Designing a minibinder against a DUF4258 protein

The target is a DUF4258 domain-containing protein from Actinoalloteichus hoggarensis. Its binding site combines a helical stretch rich in basic side chains with neighboring strands and loops.

Target sequence: MIRHRRGHLVWLETGDPDHAGEAHILRQKRREEFADAAIAEHEIIDVVFHCLRHGRFVGKHKAAEVYEIEIHGRSIRIAITIGDNGFIVTAHPISRKRRLS

The starting binder, 88 residues long: SMSPEELAEEIIRFVKENSKDPNLEEMAEVMVRMGNSPNVTEEDMRLVYDEVEDDVEEEIPDPKIAQKIIPMFLALMLAIIRLRRRQQ

Folding the sequences together gives this model.
Amino acid sequence: MIRHRRGHLVWLETGDPDHAGEAHILRQKRREEFADAAIAEHEIIDVVFHCLRHGRFVGKHKAAEVYEIEIHGRSIRIAITIGDNGFIVTAHPISRKRRLS
Amino acid sequence: SMSPEELAEEIIRFVKENSKDPNLEEMAEVMVRMGNSPNVTEEDMRLVYDEVEDDVEEEIPDPKIAQKIIPMFLALMLAIIRLRRRQQ
Repeated sequence: MIRHRRGHLVWLETGDPDHAGEAHILRQKRREEFADAAIAEHEIIDVVFHCLRHGRFVGKHKAAEVYEIEIHGRSIRIAITIGDNGFIVTAHPISRKRRLS
Repeated sequence: SMSPEELAEEIIRFVKENSKDPNLEEMAEVMVRMGNSPNVTEEDMRLVYDEVEDDVEEEIPDPKIAQKIIPMFLALMLAIIRLRRRQQ
């Protein structure tokens, strides 16, 4: 768990026998999107938490908060949807061209 | 009424037969797993359902098929929520 920029805790569910939150984030569509951004499957969870700890908040896309980080000298944006209880619902790369609010 | 597991199996069968969309098949499985998680809320399930609507719009070009898939996922979300409320 880590402290979100709004002051409440966030987590990815890891003690659950089904690993449901991790399975949603690591589904094939998202793994392919992360791979296209040069993020290997085994790096995805760490990148998401790195965004929450150190990423620059750049705006929202629908319910997702969008964070910008640098990986291997490249700037990348990650959209992260966090539920009211701090559960990480989904996370995926998003184009720097995507309109944010 | 059908259980979330039975609804997900119906969705997976329909998607395999009519669109062959692996992401939507995986989403049905994920929703059941999230519904069984004690840390997932009703709001979280609604957010996942919203993602399904976006994915169907993006991935399913035939509107007749899309119009059938969406209500099946909505029924799955509602069955999950109803079951969780009964267990509270």

Nothing here rests on measurement, since all structures and outcomes are computed. Mutations always belong to the binder, and each step is compared with the working design, the best so far.

How does a variant with R33M and E43Q bind? Arg33, on helix 2, hydrogen-bonds to the backbone of target Asp18 and touches Ala20, while Glu43, on helix 3, grazes target Asp84. The variant is predicted to bind more tightly, and becomes the working design. Met33 lies against target His19, Ala20 and Ala23, and Gln43 against Asp84. Methionine may suit the alanines, and glutamine may ease repulsion between acids, but we cannot divide the credit.

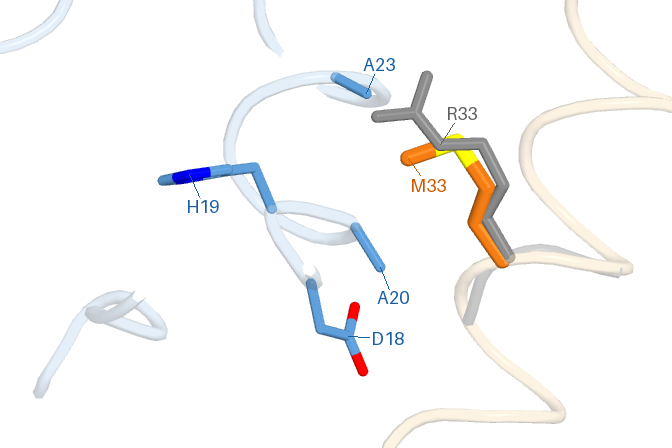
R33M near target Asp18, His19, Ala20 and Ala23, with the old side chain gray, the new one orange and target residues blue. These views use one predicted model apiece and draw its polar contacts as dashes; the text follows the consensus of the predictions, so the two can differ.

In which direction do N39G and E58L push binding? Asn39, in a loop, rests on target Trp11, and Glu58, on helix 3, forms a salt bridge with target Lys29. The prediction points downward, so both are dropped. Neither replacement holds a steady contact, and a new hydrogen bond from binder Thr41 to target Asp84 apparently cannot compensate.

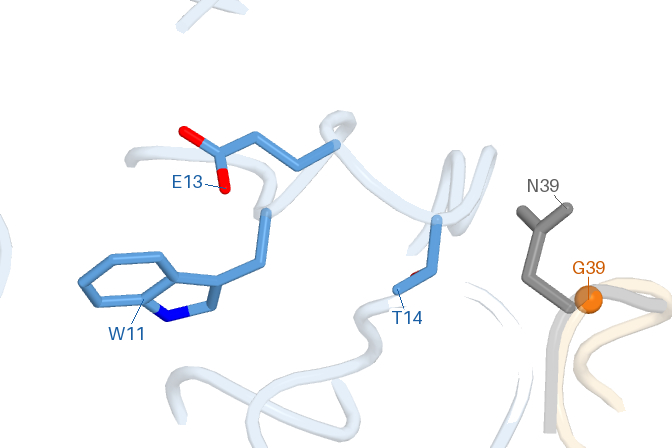
N39G near target Trp11, Glu13 and Thr14.

What does E26W do? Glu26, on helix 2, lies against target Arg27 and hydrogen-bonds to the backbone of Gln28. The mutation sharply erodes predicted binding and is discarded. No reliable bound arrangement emerges, perhaps because tryptophan is bulky and cannot accept that hydrogen bond.

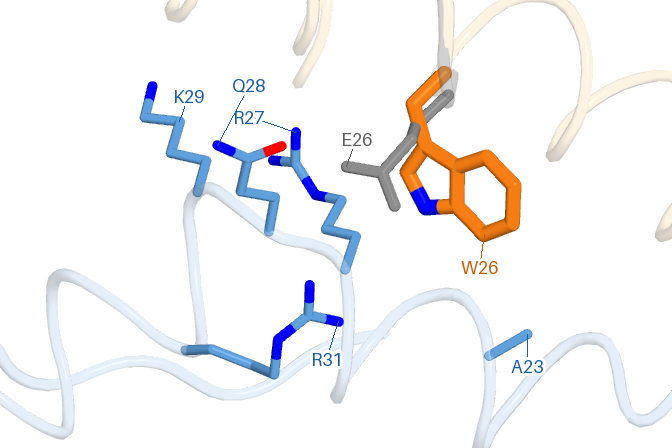
E26W near target Arg27, Gln28 and Lys29.

Do V30L and N36H weaken or strengthen the grip? On helix 2, Val30 touches target Ala23 and His24, and Asn36 only brushes target Asp18. Together they weaken the predicted grip greatly and are set aside. The binder's placement becomes uncertain, leaving no contacts to tell us which mutation is responsible.

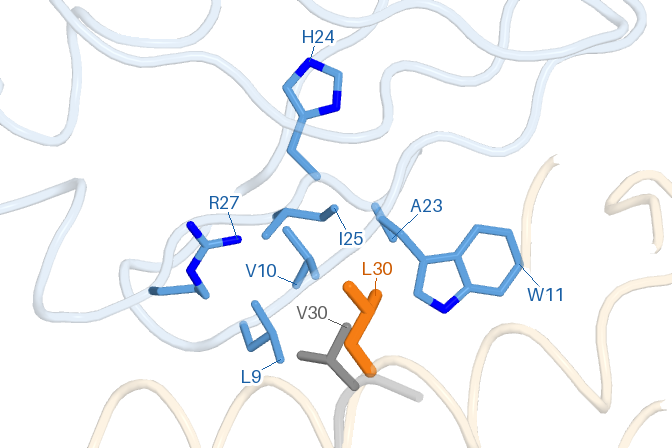
V30L near target Ala23, His24 and Arg27.

Does D44N help or harm? Asp44, on helix 3, sits against target Val89. It helps predicted binding greatly and joins the working design. Asn44 hydrogen-bonds to target Asp84 and Asn85 and touches Phe87 and Val89, while binder Thr41 also engages Asp84 and Asn85. The amide probably succeeds by replacing a negative charge near Asp84 with a hydrogen-bond donor of similar size.

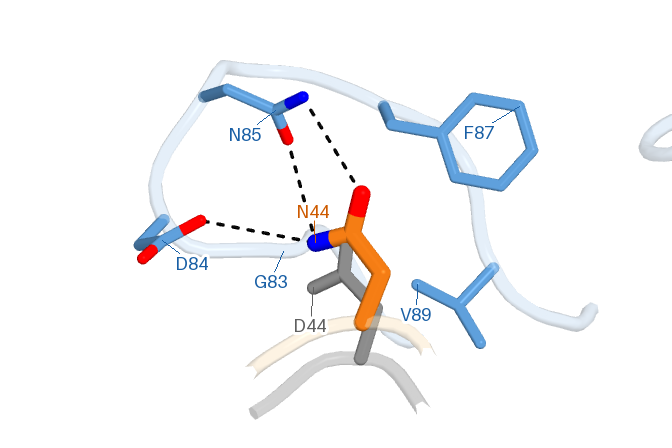
D44N near target Asp84, Asn85, Phe87 and Val89.

Is P22Y neutral? Pro22, on helix 2, has no lasting contact with the target. No, the mutation is predicted to be highly detrimental, and proline stays. The complex cannot be modelled with confidence. Contacts do not explain this, though proline may help shape the start of its helix.

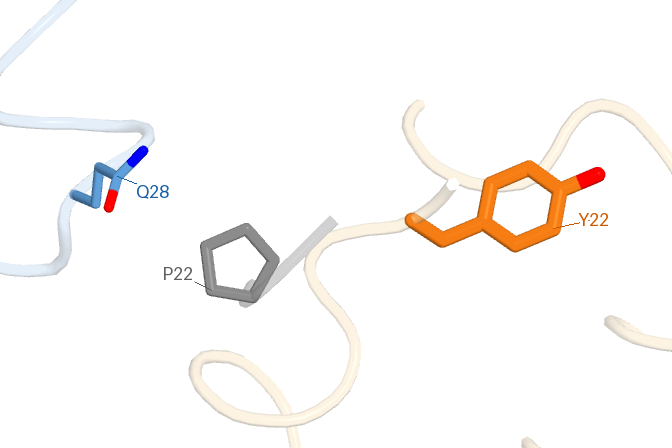
P22Y near target Gln28, with the variant laid onto the earlier design's pose.

How does binding compare with M33Y, N39L and E59Q? Met33 touches target His19, Ala20 and Ala23. Asn39 touches target Trp11 and bonds through its backbone to Asn85, and Glu59, on helix 3, pairs with target Lys29. Predicted binding is weaker, so none is kept.

Tyr33 retains its neighbors and adds a hydrogen bond to the target's His19 backbone. Leu39 keeps its backbone bond but trades Trp11 for Glu13 and Phe87, Gln59 reduces the salt bridge to a hydrogen bond, and binder Met27 leaves target His24. The losses may outweigh the gains, but no culprit is isolated.

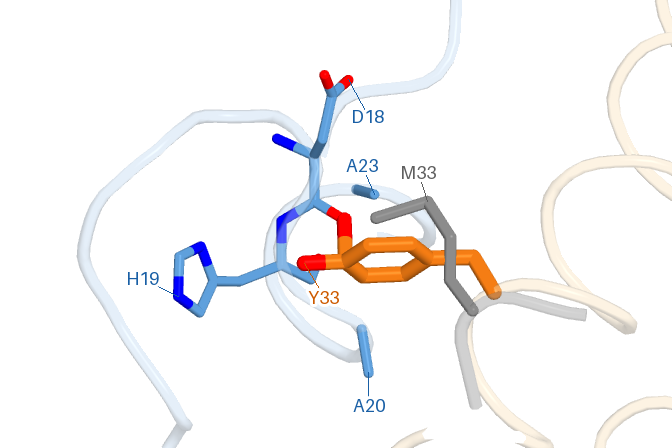
M33Y near target His19, Ala20 and Ala23.

Which way does K16R move binding? Lys16, on helix 1, makes no regular contact with the target. Predicted binding stays about where it is, and the working design is unchanged. Arg16 finds no partner either, as we might expect when one positive residue replaces another away from the interface.

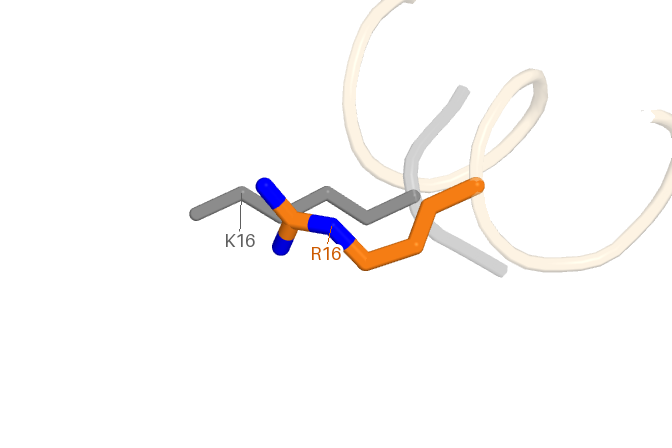
K16R, with no target residue close enough to draw.

What do E26P, M27F and L47M do? Glu26 holds target Arg27 and the Gln28 backbone, Met27 on helix 2 touches target His24 and Arg27, and Leu47 on helix 3 rests on target Thr81 and Val89. They erode predicted binding severely and are discarded.

Pro26 loses the hydrogen bond, Phe27 keeps the same neighbors, and Met47 trades Thr81 for Gly83. Binder Asn39 gains a bond to target Glu13, but Met33, Met34 and Thr41 give up contacts, suggesting a disturbance that spreads along the interface.

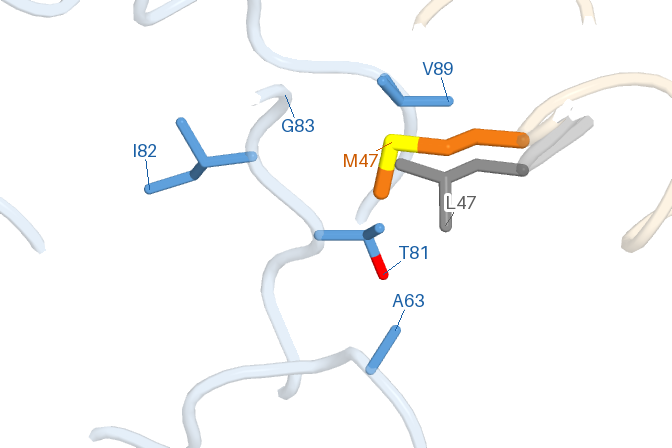
L47M near target Thr81, Gly83 and Val89.

Does L47Q alone weaken or strengthen the grip? Leu47 again starts against target Thr81 and Val89. The predicted grip weakens drastically, so leucine stays. There is no dependable bound structure to inspect, but a polar amide is probably a poor substitute for leucine on this largely nonpolar strand surface.

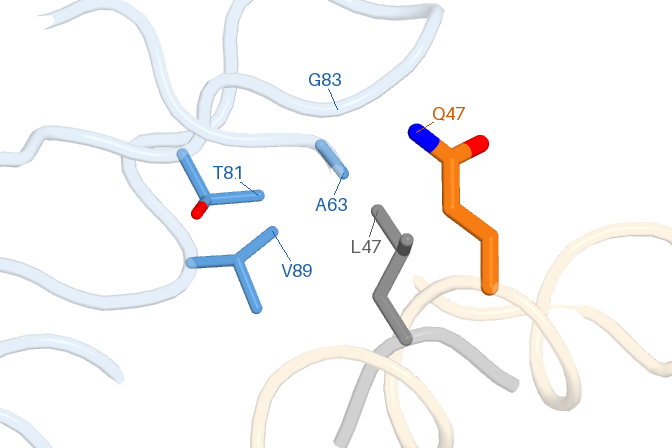
L47Q near target Thr81 and Val89, with the variant laid onto the earlier design's pose.

Do N39Y and E51H help or harm? Asn39 contacts target Trp11 and Asn85. Glu51, on helix 3, forms salt bridges with target Arg27 and Arg30, hydrogen-bonds to His24 and touches Thr90. The pair harms predicted binding and is dropped. Tyr39 keeps only the backbone bond to Asn85. His51 bonds to target Thr81 and still touches Thr90, but loses His24 and the arginines, a plausible cost of removing the charge.

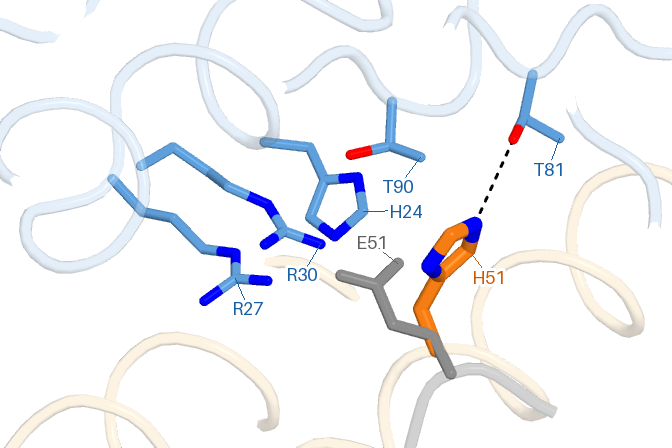
E51H near target His24, Arg27, Arg30, Thr81 and Thr90.

Are N44F, L47I and D54K neutral together? Asn44 bonds to target Asp84 and Asn85, Leu47 touches target Thr81 and Val89, and Asp54, on helix 3, pairs with target Lys62. No, they are predicted to be very detrimental, and none is kept.

Phe44 touches target Phe87 and Val89 but cannot make the hydrogen bonds, Ile47 keeps leucine's neighbors, and Lys54 loses the salt bridge. Binder Gln43 gains a bond to target Asp84, while Met34, Val40 and Thr41 shed contacts. The missing polar interactions are likely contributors.

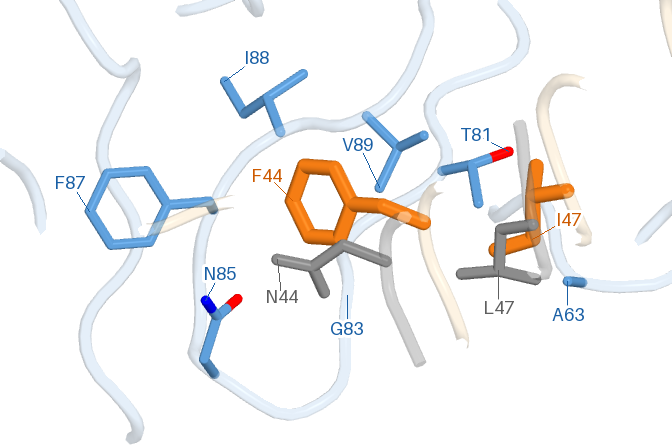
N44F and L47I near target Thr81, Asn85, Phe87 and Val89.

How does a variant with V40L, E51V and E59R bind? Val40, in the loop, touches target Phe87, Glu51 engages target His24, Arg27, Arg30 and Thr90, and Glu59 pairs with target Lys29. It is predicted to bind far more weakly and is set aside. No trustworthy complex results, perhaps because one acid is removed and another reversed in charge opposite a positive surface.

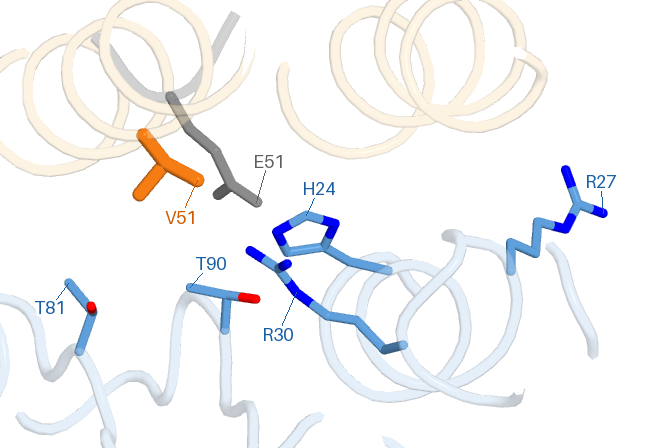
E51V near target His24, Arg27, Arg30 and Thr90.

Where do E26A and E51I push binding? Glu26 holds target Arg27 and the Gln28 backbone, and Glu51 reaches both Arg27 and Arg30, along with His24 and Thr90. They push predicted binding steeply downward and are discarded. The binder shifts, with Ala26 against target His24 and Ile51 touching only Thr90. Other residues rearrange around target Arg27, which binder Glu59 now pairs with, but this seemingly cannot replace the lost anchors.

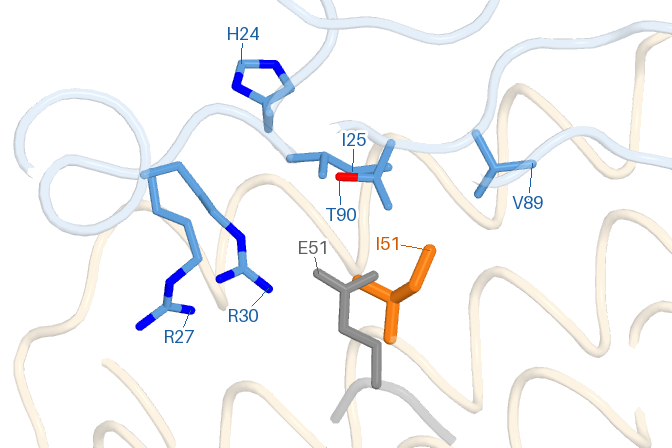
E51I near target His24, Arg27, Arg30 and Thr90.

What do V30P, E51D and E59G do? Val30 touches target His24, Glu51 holds the target's His24, Arg27, Arg30 and Thr90, and Glu59 pairs with target Lys29. They leave predicted binding roughly as it is, so the working design stands.

Pro30 moves to target Ala20 and Ala23, Gly59 loses its partner, and contacts shift along helix 2. Asp51 no longer reaches Arg30, but keeps the Arg27 salt bridge and hydrogen-bonds to His24 and Thr90. Retaining an acid here may be what makes the combination tolerable.

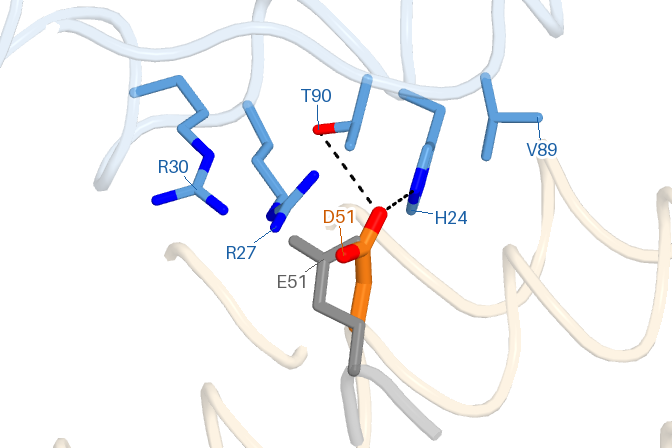
E51D near target His24, Arg27, Arg30 and Thr90.

Do M27L, V30I and E59D weaken or strengthen the grip? Met27 touches target His24 and Arg27, Val30 touches His24, and Glu59 pairs with target Lys29. They strengthen the predicted grip and enter the working design.

Leu27 keeps only Arg27, Ile30 spans target Ala23, His24 and Arg27, and Asp59 preserves the salt bridge, though binder Met33 loses Ala23. Isoleucine may fill this space better, but it is never tested alone. Since the variant with leucine at 30 fared poorly, size alone is an unlikely explanation.

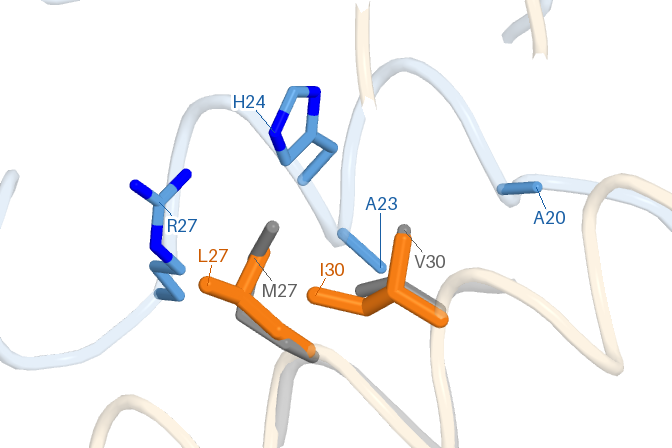
V30I and M27L near target Ala20, Ala23, His24 and Arg27.

The best design carries M27L, V30I, R33M, E43Q, D44N and E59D. It is predicted to bind far better than the start, with a confidently modelled interface.

Its sequence: SMSPEELAEEIIRFVKENSKDPNLEELAEIMVMMGNSPNVTEQNMRLVYDEVEDDVEEDIPDPKIAQKIIPMFLALMLAIIRLRRRQQ

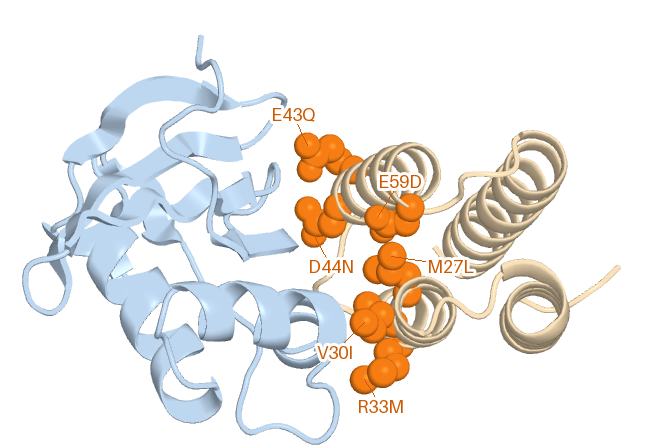
The whole final complex, with the target pale blue, the binder pale orange and side chains that differ from the start as orange spheres.

So what does this target want? The predictions favor acids facing its basic residues: binder position 51 against Arg27 and Arg30, with 54 against Lys62 and 55 and 59 near Lys29. Beside target Asp84 and Asn85 they favor neutral amides, most clearly Asn44, with Gln43 less certain. Nonpolar contact comes from binder Leu27, Ile30, Met33 and Met34 along the target helix, Val40 on target Phe87, and Leu47 on target Thr81 and Val89.

They also favor keeping binder Pro22, Glu26 and Asn39. The clearest things to avoid are tyrosine at 22, tryptophan at 26, glutamine at 47 and aspartate at 44. Losing the acid at 51 or replacing Asn39 also accompanies weaker predicted binding each time, though always alongside other mutations.